# Mutating a minibinder against flavin reductase ActVB

The target was the flavin reductase ActVB protein from Halobacteria.

Target sequence: MVDAEQFRSVLGQFATGVTVVTLPGDPPHGITVSAFASLSIDPPLVLISLDHDTDAHRRLADGDDDGFAVNILARDQREVGEFFAGMTDDGDPLAEATDAPATGAPVFGDDLAYVDCSLYDSFEAGDHTVYVGRVEAADVLNPEAEPLTYHRGEWGTIPAAASDA

Starting binder: SEVDELLSLIKQLTLEEKVIAADLMFAFGQGWARGIPKEVLVAKSEDLMEKYKDRPLLVKALKSIQDFRVKQLWDQ

Co-folded model of the target and the binder:
């Protein structure tokens, strides 16, 4: 039988990029999310998964917001990732954000890239809801920046010399 | 659309089965983005279909996820 601590350790071996999902409402909102993936190229769809015990989930589920942006973080944005994960509470990263072109959701100037999404669909999966975003706009803002990663409970990056074309 | 049909099928699953389907959907998207070979991801999908072979609607959903993702990610 697999105990919970060993199971978490095994799952932590799967390195992920780090995103901040932002909502365009008043006030704007952000939350650090590792559960991000493509779903479809045509139509252009992405997936995020949000814990039911979050304001981001509540705002999308209640229809207070009908769009979001996914900010794919660069190496130098670790502090942004920590802030929206609730690990720190100093500063105001949203104050320096700009508005995404379609939804107005916050986008950070140092992002590796972003996708700007209208809400396409959702379904509940346990204590999370999967939100499907239709990509209305997307851009690579800093193509020479290294990505921010999270692996084995640690923040990191992938050097630019890695072959991944 | 094919993706709308897939999402509609997933919504017919039980809550527990939706977790299994969601996990596979994320595994294909994240695995492809990280360069995991198609054969590895398909093998995972087929192992799930065998594990849950007595749940025909779930098997249908897992097969639909596999077929859709293979087409979108590798066969275009």
């Amino acid at each position: 039988m697999v105990d919970a601590e060993q199971f978490r350790s095994v799952l932590g071996q799967f390195a992920t990029g780090v995103t901040v999902v932002t909502l365009p409402g008043d006030p704007p909102h952000g939350i650090t999310v590792s559960a991000f993936a493509s779903l479809s190229i045509d139509p252009p769809l992405v997936l995020i998964s949000l814990d039911h015990d979050t304001d981001a989930h509540r705002r999308l589920a209640d229809g207070d917001d009908d769009g979001f942006a996914v900010n794919i973080l660069a190496r130098d944005q670790r502090e942004v990732g920590e802030f929206f994960a609730g690990m720190t509470d100093d500063g105001d990263p949203l104050a320096e954000a700009t508005d995404a072109p379609a939804t107005g959701a916050p986008v950070f100037g140092d992002d590796l890239a972003y996708v700007d999404c209208s809400l396409y669909d959702s379904f509940e999966a346990g204590d999370h809801t999967v939100y499907v975003g239709r990509v209305e706009a997307a851009d690579v803002l800093n193509p020479e920046a290294e990505p921010l990663t999270y692996h084995r409970g640690e923040w990191g990056t992938i050097p630019a010399a890695a072959s991944d074309a | 659309s094919e993706v709308d049909e897939l999402l509609s099928l997933i919504k017919q699953l039980t809550l527990e089965e939706k977790v299994i389907a969601a996990d596979l959907m994320f595994a294909f998207g994240q695995g492809w983005a990280r360069g995991i070979p198609k054969e590895v991801l398909v093998a995972k999908s087929e192992d799930l279909m065998e594990k849950y072979k007595d749940r025909p609607l779930l098997v249908k959903a897992l097969k639909s996820i596999q077929d859709f993702r293979v087409k979108q990610l590798w066969d275009q």

All structures and binding effects described here came from computation, not from experiment.

## Q30Y

Binder Q30, on helix 2, hydrogen-bonded to the backbone of target S34 and F36. With tyrosine there, the candidate ranked far worse than its parent, the starting design. No reliable binding pose emerged. A bulky ring probably could not reproduce the amide's bonds to the target backbone.

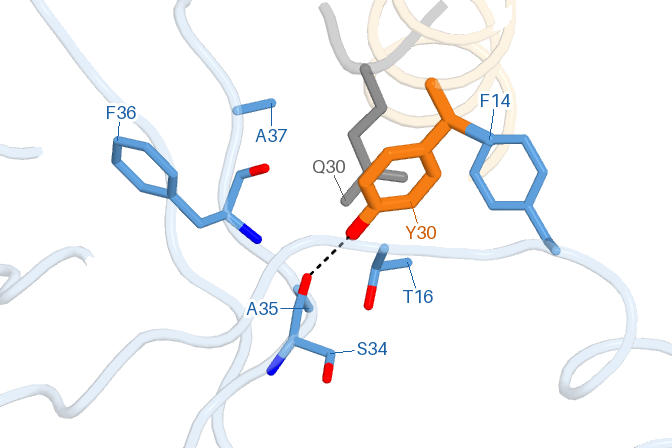
Binder Q30Y, with the old side chain gray, the new one orange, and target F14, T16 and S34 to A37 blue. These views use one predicted model apiece and draw its polar contacts as dashes; the discussion ignores those that don't recur across predictions.

## K18M+L73M

Both binder residues made only glancing contact, K18 on helix 2 with target F123, E124 and A125, and L73 on helix 4 with target S38. The modelled interface deteriorated sharply, and the binder could not be placed with confidence. Such light contacts did not explain the result, and neither mutation could be blamed individually.

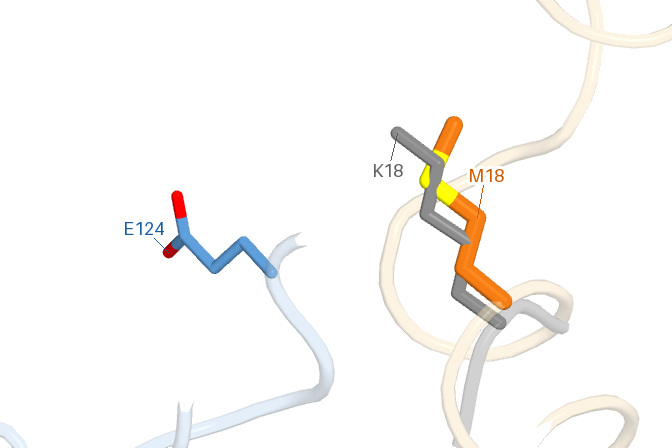
K18M near target E124, with the candidate overlaid on the parent's pose.

## F26L+Q72N

Binder F26, on helix 2, nestled among target A35, F36, A37, L47, I48, S49 and V130, while Q72 on helix 4 hydrogen-bonded to the backbone of target I41. This pair ranked far worse than the parent and gave no dependable pose. Shortening both side chains may have cost packing and hydrogen-bond reach together, but their effects were not separated.

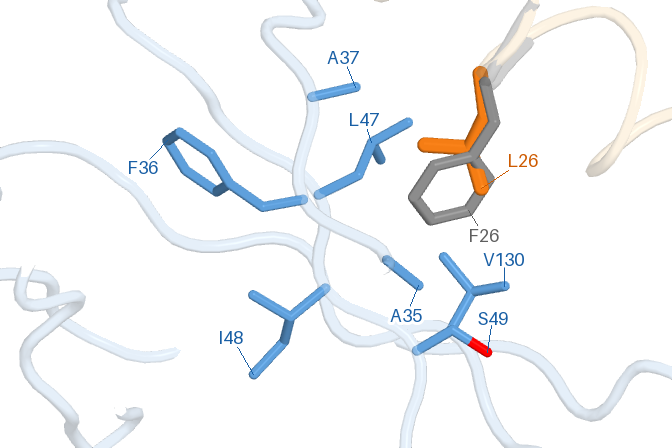
F26L overlaid on the parent's pose, among target A35 to A37, L47 to S49 and V130.

## Q30G

Glycine removed the binder side chain that bonded to the backbone of target S34 and F36. The result was a large deterioration of the modelled interface, leaving the pose uncertain. Glycine can destabilize a helix, but since tyrosine also failed, losing the glutamine amide was the simplest shared explanation.

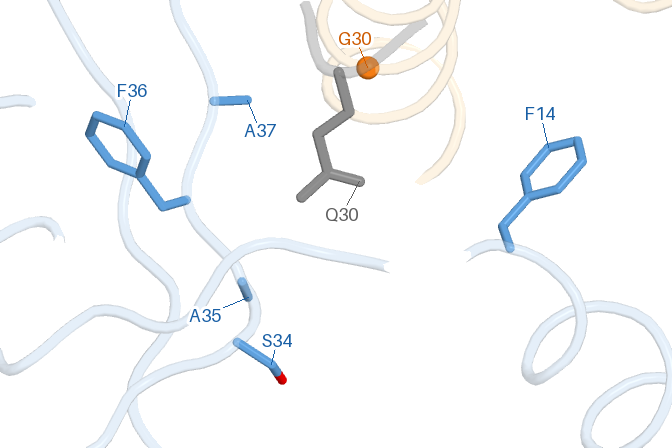
Q30G beside target F14 and S34 to A37.

## F68A

On binder helix 4, F68 rested against target L39 and S40. The alanine candidate ranked worse. A68 kept no lasting contact, and binder L7 and L15 lost their packing against target V132 and G126, respectively. A methyl group was presumably too small to cover the surface that the ring had buried.

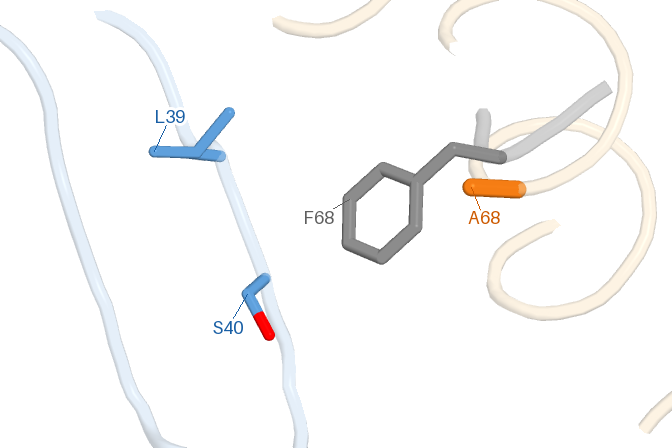
F68A next to target L39 and S40.

## K18W+F26M

Binder K18 grazed target F123 to A125, and binder F26 filled the largely hydrophobic patch around target F36, L47 and V130. Changing both made the candidate rank far worse, with no trustworthy pose to inspect. Tryptophan's bulk, the lost charge or the replacement of a rigid ring by flexible methionine could each have contributed.

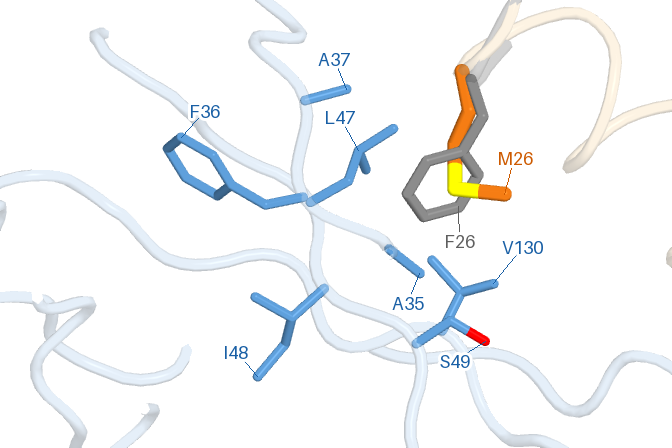
F26M superimposed on the parent's pose, with target A35 to A37, L47 to S49 and V130.

## L7F

L7, on binder helix 1, lay against target Y120, D121, F123 and V132. With phenylalanine, the modelled interface deteriorated severely and no convincing complex formed. Both residues are hydrophobic, so shape was the likelier problem: the ring may not have fitted the space leucine occupied.

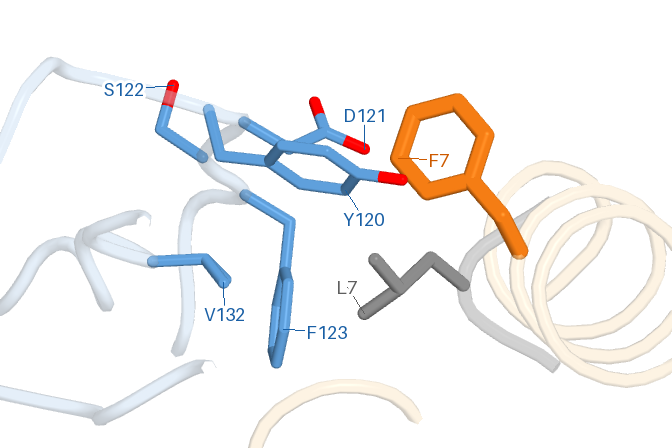
L7F overlaid on the parent's pose, beside target Y120 to F123 and V132.

## K44Y

K44 sat on binder helix 3 and had no persistent contact with the target. The tyrosine candidate ranked far better and became the parent. Y44 made no persistent contact either, while binder L7 and R34 stopped packing against target V132 and F14, respectively. The contacts did not explain the gain. Tyrosine might have steadied the binder's own fold, but that remained a guess.

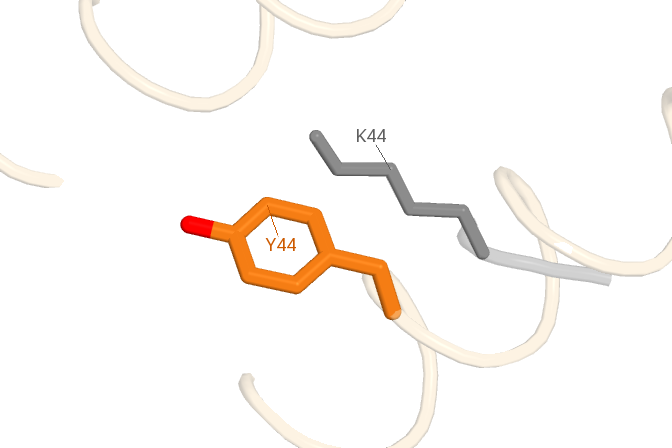
K44Y, with no target residue near enough to be drawn.

## Q76H

The binder's last residue, Q76, only brushed target R8. Histidine left the ranking about level with the K44Y parent and was not kept. H76 found no stable partner, suggesting that the original contact had contributed little.

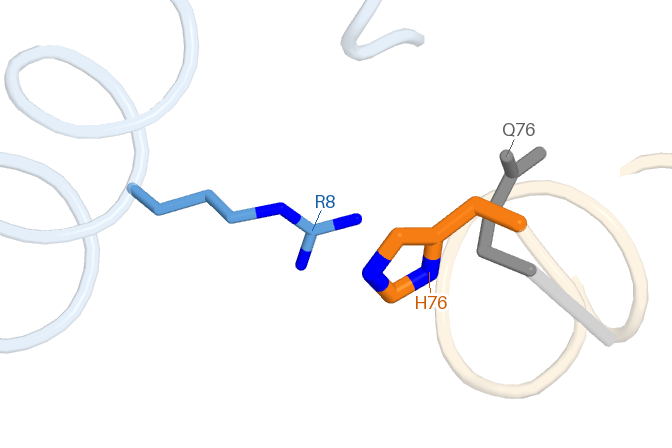
Q76H near target R8.

## K18R

In the K44Y parent, binder K18 leaned against target A125. Arginine improved the modelled interface and was carried forward. R18 kept that packing and added a hydrogen bond to the backbone of target E124. Binder L15 traded its packing against target A125 and G126 for a backbone-to-backbone bond with G126, and binder L7 regained target V132.

Arginine's longer reach and extra hydrogen-bond donors probably suited this stretch of backbone. Methionine and tryptophan lack its guanidinium group, although neither had been tested alone.

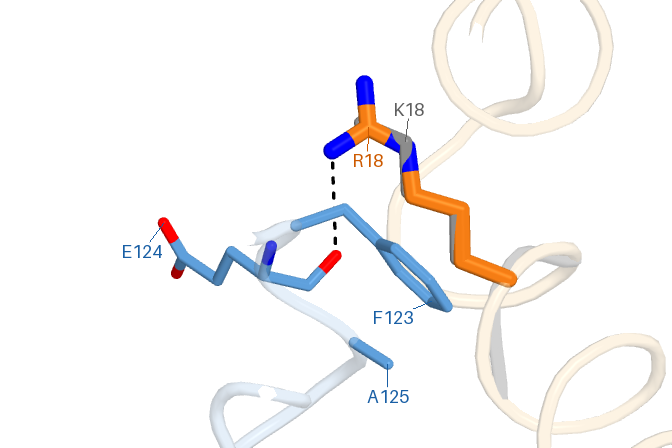
K18R by target F123, E124 and A125, with the old binder laid onto the new pose.

## I10V+R69Q

I10 on binder helix 1 touched target F123. R69 on binder helix 4 hydrogen-bonded to target S38 and to the backbone of S38 and L39, and also packed against L39. Together, the mutations ranked better than K44Y+K18R, and both joined the parent.

V10 still touched target F123, while Q69 retained the S38 backbone bond and the L39 packing. Binder Q30 and W32 gained packing against target A37 and S38, respectively, and binder V3 shifted from target L39 and P43 to Y120. Smaller side chains may have let the helices settle differently, but neither mutation could take the credit alone.

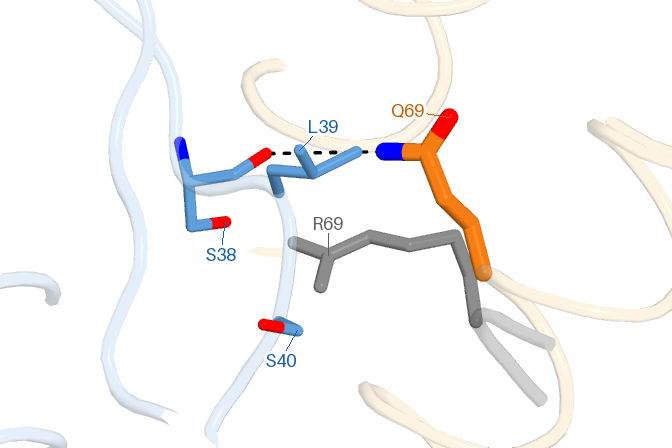
R69Q alongside target S38, L39 and S40.

## A22Y

A22, on binder helix 2, sat against target F123. The modelled interface deteriorated with tyrosine, so alanine stayed. Y22 reached target S49, F123, A125 and V130, but binder F26 lost its contact with S49. The new ring probably crowded its neighbor one helical turn away, outweighing the added contacts.

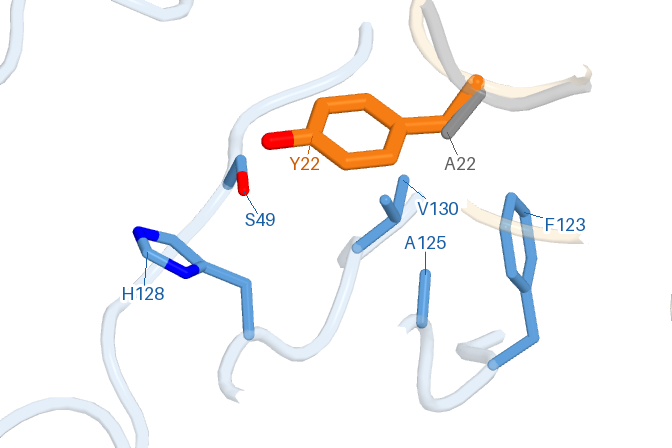
A22Y among target S49, F123, A125, H128 and V130.

## Q69S

Binder Q69 bonded to the backbone of target S38 and lay against L39. Serine ranked about the same, and the parent was retained. S69 had no sustained contact, but binder L73 now packed against target L39. Binder Q72 exchanged its bonds to the backbone of target I41 and D42 for one to S40 and a backbone-to-backbone bond with I41. These adjustments may have offset the loss.

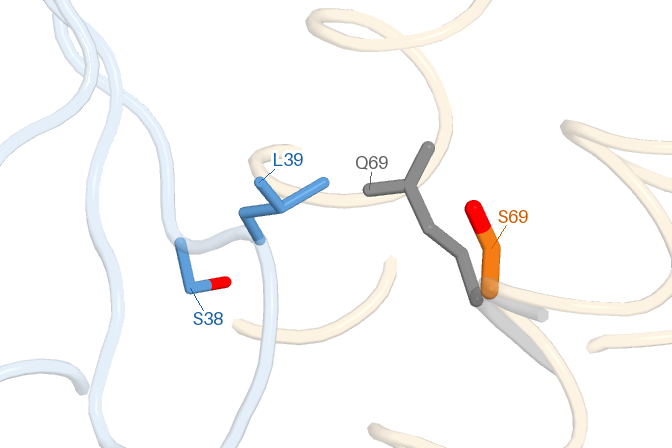
Q69S beside target S38 and L39.

## Q76R

This candidate put arginine at the binder's tail, where Q76 skimmed target R8. The modelled interface neither improved nor deteriorated appreciably, and the mutation was dropped. R76 packed against target I41 and formed a salt bridge with D42, but also approached the positively charged R8. Attraction and repulsion may have roughly cancelled.

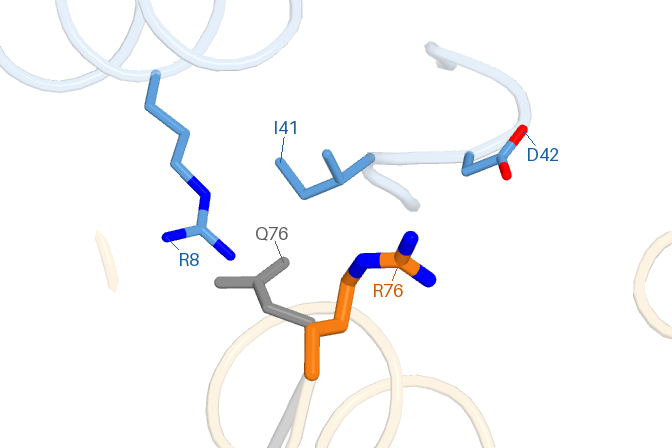
Q76R with target R8, I41 and D42.

## L15I+F26L

On binder helix 2, L15 touched target E124 and shared a backbone bond with G126, while binder F26 still occupied the patch around target F36 and L47. The candidate ranked about even with the parent and was not adopted.

I15 kept those contacts and added packing against target A125 and G126, and binder R18 gained target F123. L26 held only target A35, F36 and L47. Gains around position 15 may have balanced the smaller footprint at 26. Leucine was tolerated here, so the earlier F26L+Q72N result could have reflected Q72N or the less forgiving starting design.

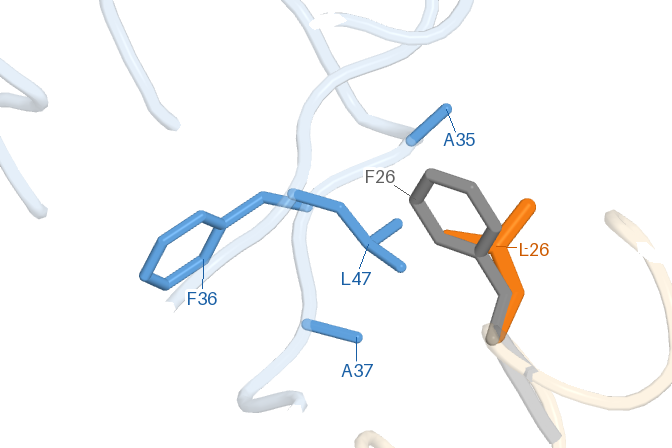
F26L against target A35, F36, A37 and L47, with the old binder laid onto the new pose.

## I10V+K18R+K44Y+R69Q

The best design carried these four mutations. It ranked far better than the start, and its interface was predicted with confidence.

Final binder: SEVDELLSLVKQLTLEERVIAADLMFAFGQGWARGIPKEVLVAYSEDLMEKYKDRPLLVKALKSIQDFQVKQLWDQ

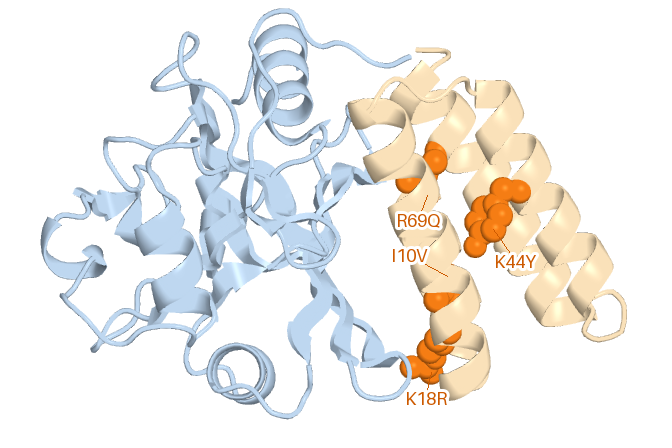
The final complex, with the target pale blue, the binder pale orange and the mutated side chains as orange spheres.

Overall, the predictions favored closely fitted hydrophobic side chains over two target surfaces. Binder L7, V10 and A22 gathered around target F123, binder F26 and F68 covered the region around target F36, L47 and L39, and binder M25 bridged the two. The preferred choices were leucine at 7, a small residue at 22 and a large one at 68. Phenylalanine was retained at 26, though leucine was tolerated alongside L15I in the improved parent.

They also favored polar side chains that reached the target backbone: binder Q30 to target S34 and F36, binder R18 to target E124, and binder Q72 to target I41 and D42. Binder position 69 accepted glutamine or serine, and changes at 76 made little difference. Away from the interface, binder Y44 brought a large predicted gain that the contacts did not explain.

The changes to avoid, by these predictions, were aromatic bulk at binder positions 7 and 22, loss of the amide at 30, and trimming the ring at 68.